# Mutating a nanobody against a DUF2218 protein

The nanobody covered a mostly helical surface of a DUF2218 domain-containing protein from Actinomycetes. One helical stretch of the target presented a pair of arginines. Another carried a glutamine, histidines, valines and a further arginine, and some strand and loop residues lay nearby.

Target sequence, possibly one domain of the protein: MTTHKTTLRSHADVSTPRGERWRKQLASHLGRRCEVVHDDDTITLLLAGGACAMTYDDTALHLAATGPDEGALSQVRHVIAVHLERFAADEGLHVVWDRA

Starting nanobody: DVQLVESGGGSVQAGGSLRLSCAASGKSFILSAMGWFRQAPGKEREGVAAGVPKSGSTYYADSVKGRFTVSLDNAENTVYLQMNSLKPEDTALYYCAAALLVGRDVLLPEDYDYWGQGTQVTVSS

All structures and binding effects described here were computed, and none was measured. Residues are numbered sequentially along each chain, without an antibody numbering scheme. Mutations always refer to the binder, and each design was built on and compared with the template, the best design up to that point.

At the start, the binder's CDR1 loop lay against target Gln75 and His78. CDR3 supplied the rest of the interface, with leucines on the nonpolar surface and aspartates facing the arginines.

## Design 1: S28K/D111E

S28K/D111E made predicted binding much weaker, and no reliable pose emerged. Binder Ser28 had rested on target His78, while binder Asp111 had formed salt bridges with target Arg32 and Arg33. Glutamate keeps the charge but reaches farther, which may have spoiled that geometry. The new lysine could equally have been responsible.

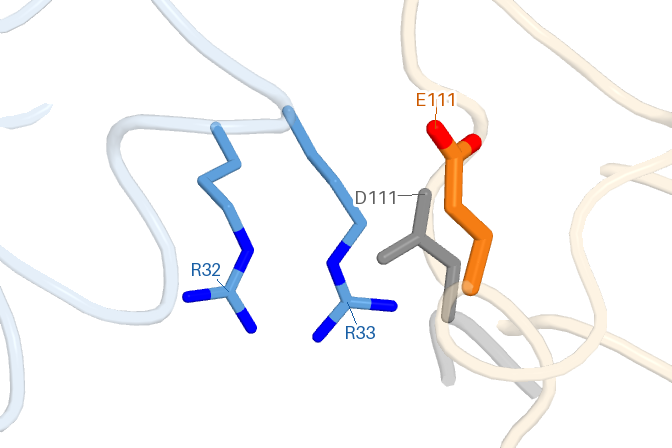
D111E beside target Arg32 and Arg33, with the old side chain gray, the new one orange and target residues blue. Throughout, dashed lines are the polar contacts of just the one model drawn; only those that persist from model to model count as bonds in the text.

## Design 2: I30H/Y114R

With I30H/Y114R, predicted affinity was far lower. Binder Ile30 had packed on target Gln75, and binder Tyr114 had hydrogen-bonded to target His78. The new complex was too uncertain to interpret, although an arginine close to target Arg86 might be repelled.

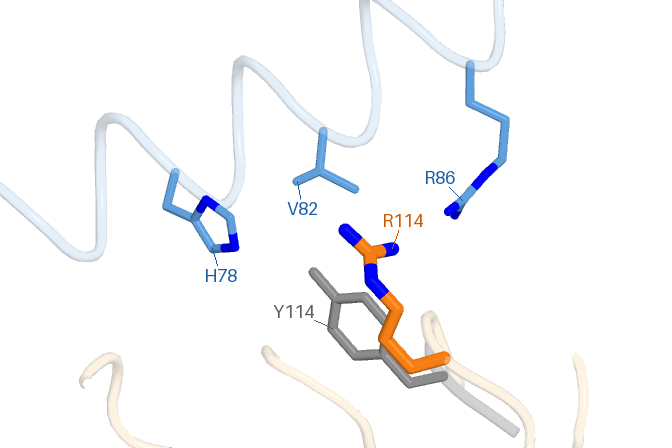
Y114R with target His78, Val82 and Arg86.

## Design 3: L100F/D111F

L100F/D111F gave much weaker predicted binding and no dependable placement. Binder Leu100 had fitted against target His78, Val79 and Val82, where a rigid ring may be too bulky. Phenylalanine at 111 also removed the charge that had paired with the target's arginines.

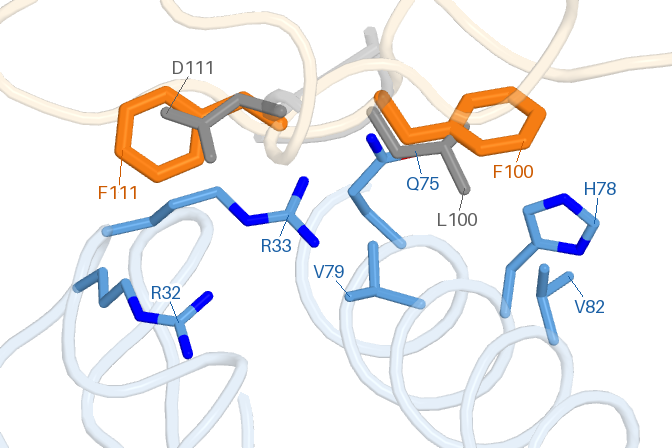
L100F/D111F with target Arg32, Arg33, Gln75, His78, Val79 and Val82.

## Design 4: S28Y/L101T/L108Y

Predicted affinity was much lower for S28Y/L101T/L108Y, whose orientation on the target remained unresolved. Binder Leu101 had packed on target Arg33 and Leu47, and threonine offers less nonpolar surface for that job. The tyrosines also added bulk where Ser28 had met target His78 and Leu108 had grazed target Arg32.

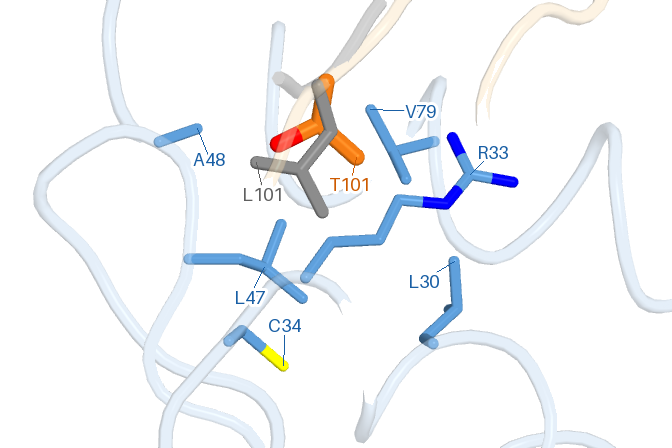
L101T with target Leu30, Arg33, Cys34, Leu47, Ala48 and Val79.

## Design 5: I30N/S32K

I30N/S32K made predicted binding stronger. Binder Asn30 kept isoleucine's packing and backbone hydrogen bond with target Gln75. Binder Lys32 also packed on that glutamine, whereas the serine had made no steady contact, so extra reach may have helped. Elsewhere, binder Leu101 gained packing on target Ala48 and lost its backbone hydrogen bond to Arg33. Both mutations entered the template.

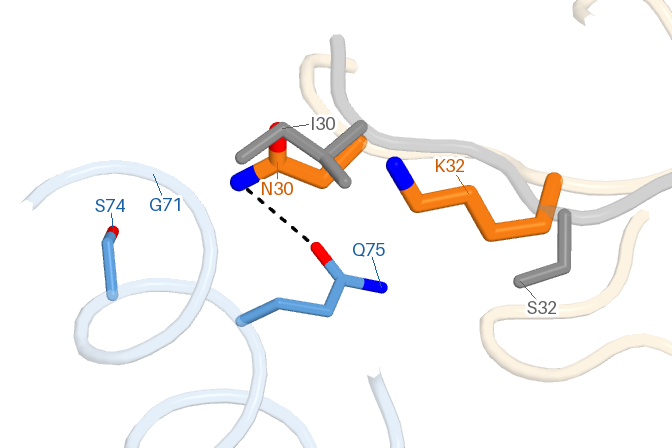
I30N/S32K with target Gly71, Ser74 and Gln75.

## Design 6: L100T/L101F/E110D

For L100T/L101F/E110D, predicted affinity was lower. Binder Thr100 still touched target His78 but no longer reached Val79 or Val82. Binder Phe101 added packing on target Leu30 and a backbone hydrogen bond to Arg33, and binder Arg104 gained contacts with target Arg33 and Cys34.

Binder Asp110 formed a salt bridge with target Arg32 in place of glutamate's backbone hydrogen bond, but binder Asp111 lost its own bridge to that arginine and its packing on Arg33. These losses, with the uncovered valines, plausibly outweighed the gains. The template was unchanged.

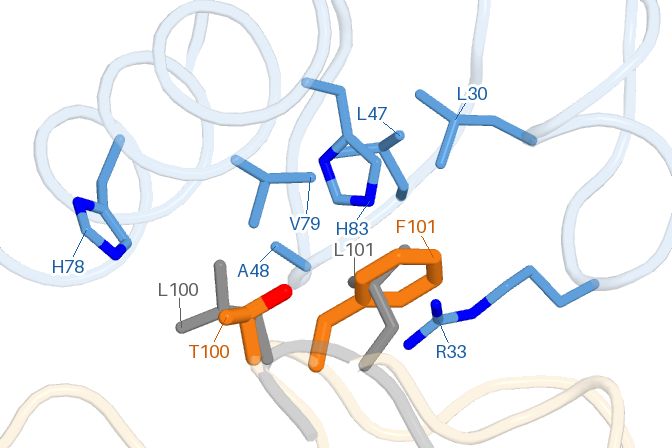
L100T/L101F with target Leu30, Arg33, Leu47, Ala48, His78, Val79 and His83.

## Design 7: F29V/N30Y/V52I

F29V/N30Y/V52I gave much stronger predicted binding. Where binder Asn30 had met only target Gln75, Tyr30 spread across Ser74, Gln75 and His78, hydrogen-bonded to Ser74 and kept the backbone bond to Gln75. A broad ring with a polar tip appears to suit this polar helix surface. Binder positions 29 and 52 made no steady target contact before or after, so tyrosine was the likeliest contributor, though it was not tested alone. All three mutations were carried forward.

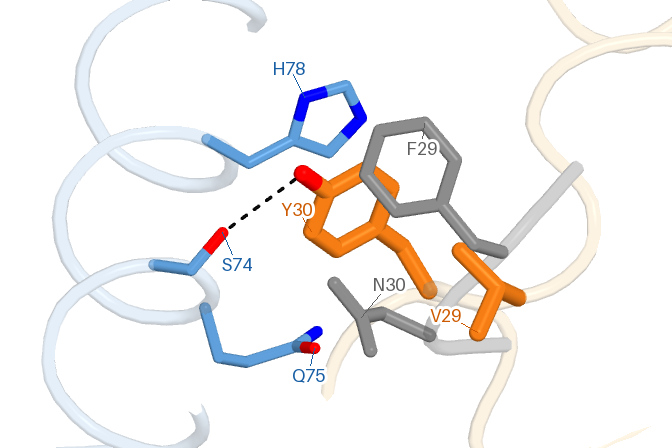
F29V/N30Y with target Ser74, Gln75 and His78.

## Design 8: Y30H/L101G

Predicted binding became far weaker with Y30H/L101G, and the binder could not be placed with confidence. Glycine removed the side chain that had packed on target Arg33, Leu47 and Val79. Histidine, shorter than tyrosine, may also have fallen short of target Ser74.

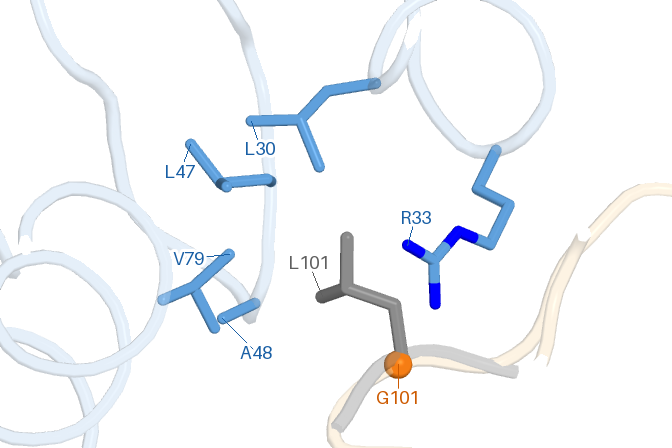
L101G laid onto the template's pose, with target Leu30, Arg33, Leu47, Ala48 and Val79.

## Design 9: Y30N/L101Y/Y114W

Y30N/L101Y/Y114W had much lower predicted affinity and no trustworthy pose. Asparagine at 30 gave up tyrosine's ring, and tryptophan enlarged a residue that by now packed on target Arg86. Since Phe101 had allowed a defined complex in design 6, any difficulty with Tyr101 might lie in placing its hydroxyl near target Leu47 and Val79.

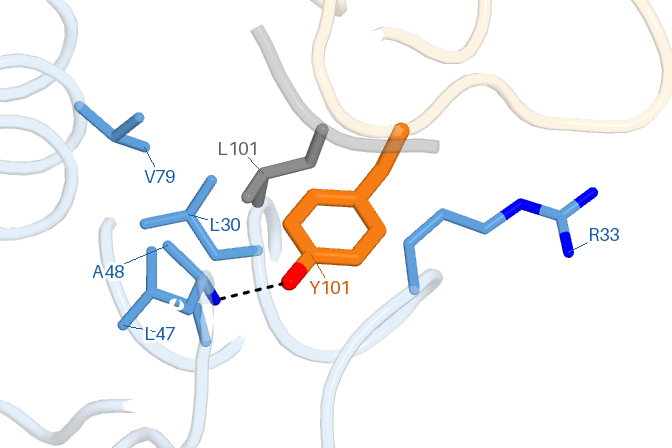
L101Y with target Leu30, Arg33, Leu47, Ala48 and Val79.

## Design 10: A99L/R104S

A99L/R104S left predicted affinity about the same. Binder position 99 only brushed target Arg33, whether alanine or leucine. Ser104 gave up the arginine's faint contacts with target Gly31, Arg32 and Cys34, while binder Leu101 regained its backbone hydrogen bond to Arg33. Both mutated positions seemed peripheral, and neither mutation was kept.

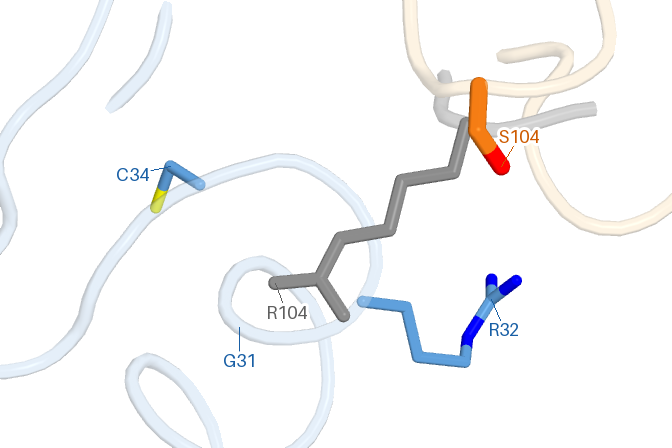
R104S with target Gly31, Arg32 and Cys34.

## Design 11: L100I/D113V

Much weaker predicted binding followed L100I/D113V, with no convincing complex. Binder Asp113 had formed a salt bridge with target Arg33, a hydrogen bond with His83 and a backbone hydrogen bond with Arg86. Valine's side chain can make no such polar bonds. Isoleucine at 100 branches closer to the backbone than leucine and may have fitted the target's valines less well.

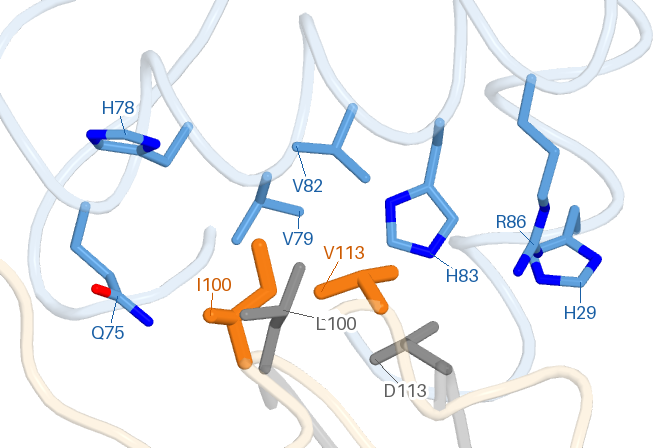
L100I/D113V with target His29, Gln75, His78, Val79, Val82, His83 and Arg86.

## Design 12: L101V/D113G

With L101V/D113G, predicted affinity was far lower and the pose uncertain. Valine shortened the binder side chain that had reached target Leu47 and Val79. Glycine removed the carboxylate facing target Arg33 and His83, and may have loosened the loop.

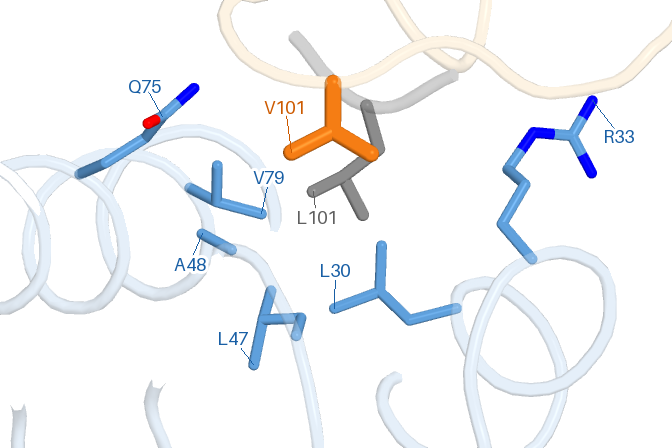
L101V with target Leu30, Arg33, Leu47, Ala48, Gln75 and Val79.

## Design 13: L100N/G103L/R104S

L100N/G103L/R104S made predicted binding much weaker, leaving no reliable contacts to examine. R104S had been tolerated in design 10, so suspicion fell on the other mutations. Asparagine put a polar amide where leucine had covered target Val79 and Val82, and Leu103 added bulk where glycine had skimmed target Arg33.

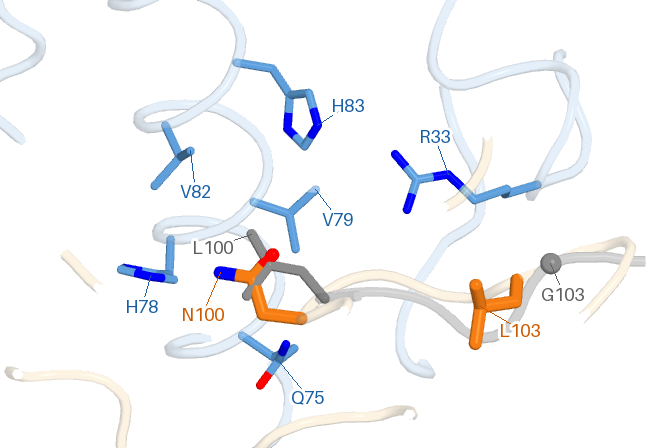
L100N/G103L laid onto the template's pose, with target Arg33, Gln75, His78, Val79, Val82 and His83.

## Design 14: G103A/D113N/Y114F

Predicted affinity was much lower for G103A/D113N/Y114F, and no pose was well supported. Asparagine resembles aspartate in shape but cannot form its salt bridge with target Arg33, which suggests that charge mattered at 113. The methyl added at 103 and the hydroxyl removed from 114, beside target Arg86, could also have contributed.

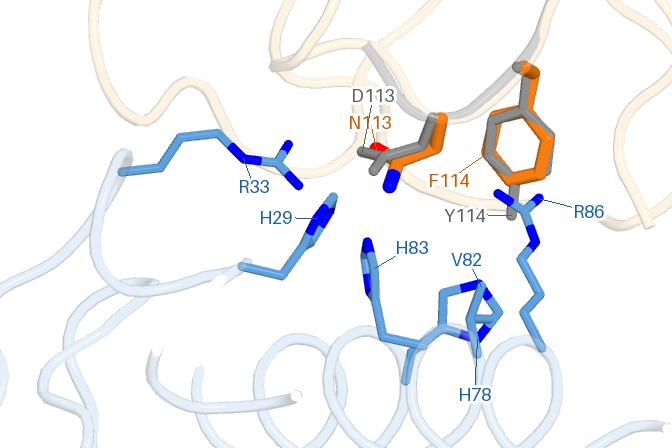
D113N/Y114F laid onto the template's pose, with target His29, Arg33, His78, Val82, His83 and Arg86.

## Design 15: L101K/R104K

L101K/R104K gave far weaker predicted binding, without a settled position on the target. The mutation at 104 preserved the charge of a residue making only marginal contact. Lys101 was the likelier cause, since it brought a positive charge to where leucine had packed on target Arg33, Leu47 and Val79.

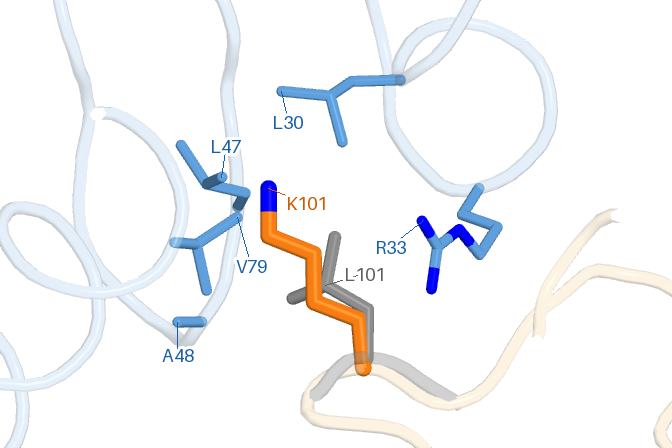
L101K with target Leu30, Arg33, Leu47, Ala48 and Val79.

## Design 16: V106Q/Y112W

With V106Q/Y112W, predicted affinity was higher. Neither binder position touched the target steadily before or after, although binder Glu110 gained packing on target Arg32. The contacts did little to explain the result, and an effect on the shape of CDR3 is only a possibility. Both mutations joined the template.

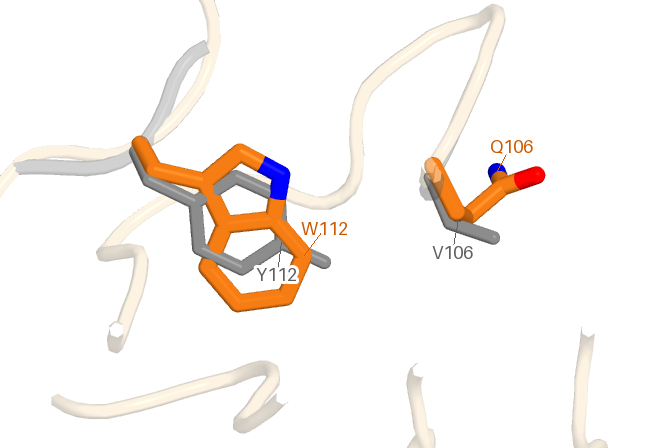
V106Q/Y112W, with no target residue close enough to be drawn.

## Design 17: Y30F/Y114W

Y30F/Y114W made predicted binding weaker. Binder Phe30 kept the packing on target Ser74, Gln75 and His78 but lacked the hydroxyl to bond with Ser74. Binder Trp114 packed on target Val82, whereas tyrosine had lain against Arg86. Either change could account for the decline, and neither was adopted.

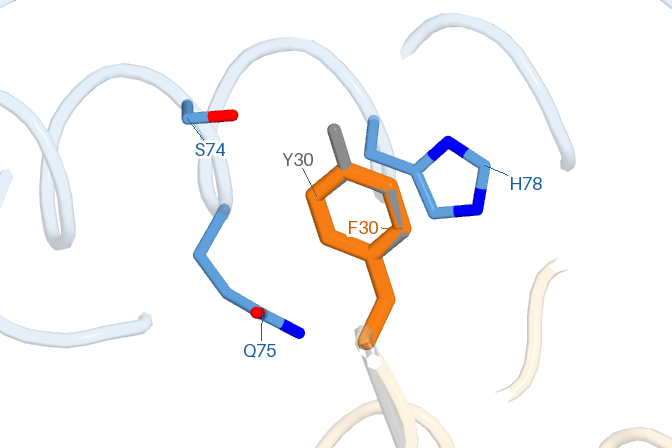
Y30F with target Ser74, Gln75 and His78.

## Design 18: R104K/Y114L

Predicted affinity was lower with R104K/Y114L. In this template, binder Arg104 hydrogen-bonded to the backbone of target Cys34, but the shorter lysine merely grazed Arg32. Binder Leu114 made only slight contact with target Arg86, perhaps because it lacked a flat ring to lay against the arginine. Binder Lys27 also lost its packing on target His78. A restored backbone bond from binder Leu101 to target Arg33 and new packing of binder Asp113 on target His83 apparently did not compensate.

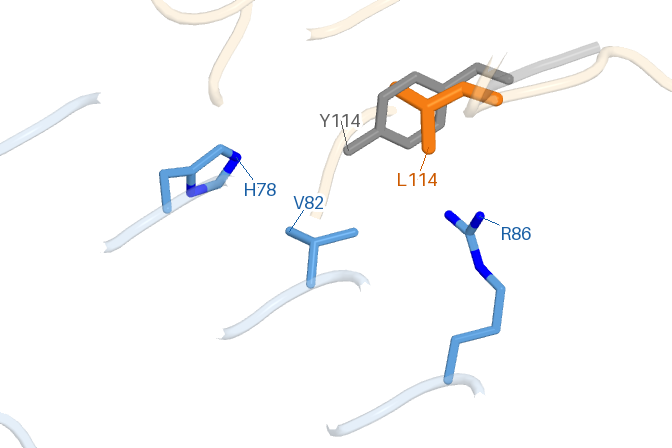
Y114L with target His78, Val82 and Arg86.

## Design 19: Y30L/L100S

Y30L/L100S gave much weaker predicted binding. Both binder positions kept their backbone hydrogen bonds to target Gln75, but Leu30 packed only on His78, with no bond to Ser74, and Ser100 lost all of leucine's packing. Binder Tyr114 also came away from target Arg86, while binder Arg104 gained a bond to the backbone of target Arg32. Backbone bonds seemed unable to make up for lost side-chain coverage of the helix.

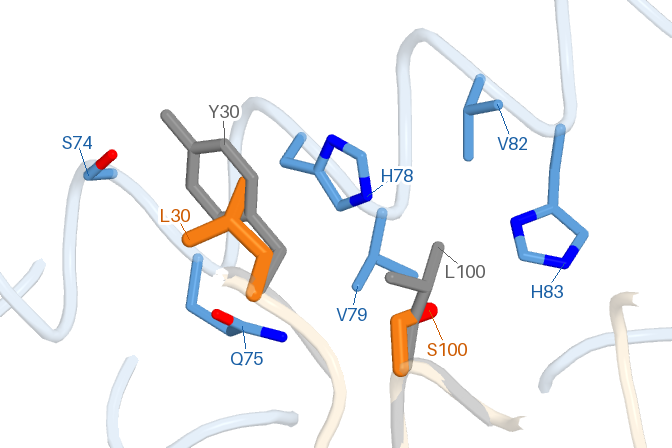
Y30L/L100S with target Ser74, Gln75, His78, Val79, Val82 and His83.

## The resulting nanobody

Design 16 was the best overall, with a confidently modelled interface and much higher predicted affinity than the start. It carried F29V/I30Y/S32K/V52I/V106Q/Y112W, accumulated through designs 5, 7 and 16.

Its sequence: DVQLVESGGGSVQAGGSLRLSCAASGKSVYLKAMGWFRQAPGKEREGVAAGIPKSGSTYYADSVKGRFTVSLDNAENTVYLQMNSLKPEDTALYYCAAALLVGRDQLLPEDWDYWGQGTQVTVSS

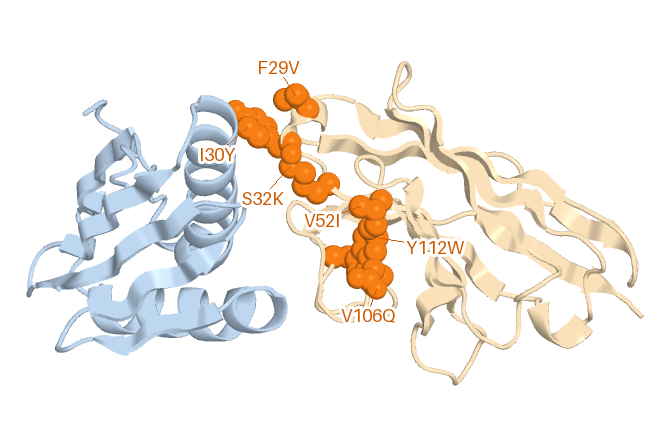
The whole final complex, with the target pale blue, the binder pale orange and side chains that differ from the start as orange spheres.

## What the predictions favor on this target

Because mutations always came in groups, the preferences at single positions are inferences. In CDR1, the predictions favor tyrosine at 30, with its ring across target Ser74, Gln75 and His78 and its hydroxyl available to Ser74. Binder Lys32 and Lys27 added packing on target Gln75 and His78, respectively.

In CDR3, they favor leucine at 100 to cover target His78, Val79 and Val82, and leucine at 101 against target Arg33, Leu47, Ala48 and Val79. Aspartates are preferred at 111, facing target Arg32 and Arg33, and at 113, facing Arg33 and His83. Every design that replaced either aspartate lost a well-defined pose. At the edge, the predictions favor Tyr114 against target Arg86, while binder Arg104 offered a bond to Cys34 but had appeared dispensable in an earlier template.

The changes to avoid are shrinking either leucine or making it polar, removing or lengthening the aspartates, and placing positive charge at 101. The gains in predicted binding came from designs that left this CDR3 core intact and mutated CDR1 or positions away from the target.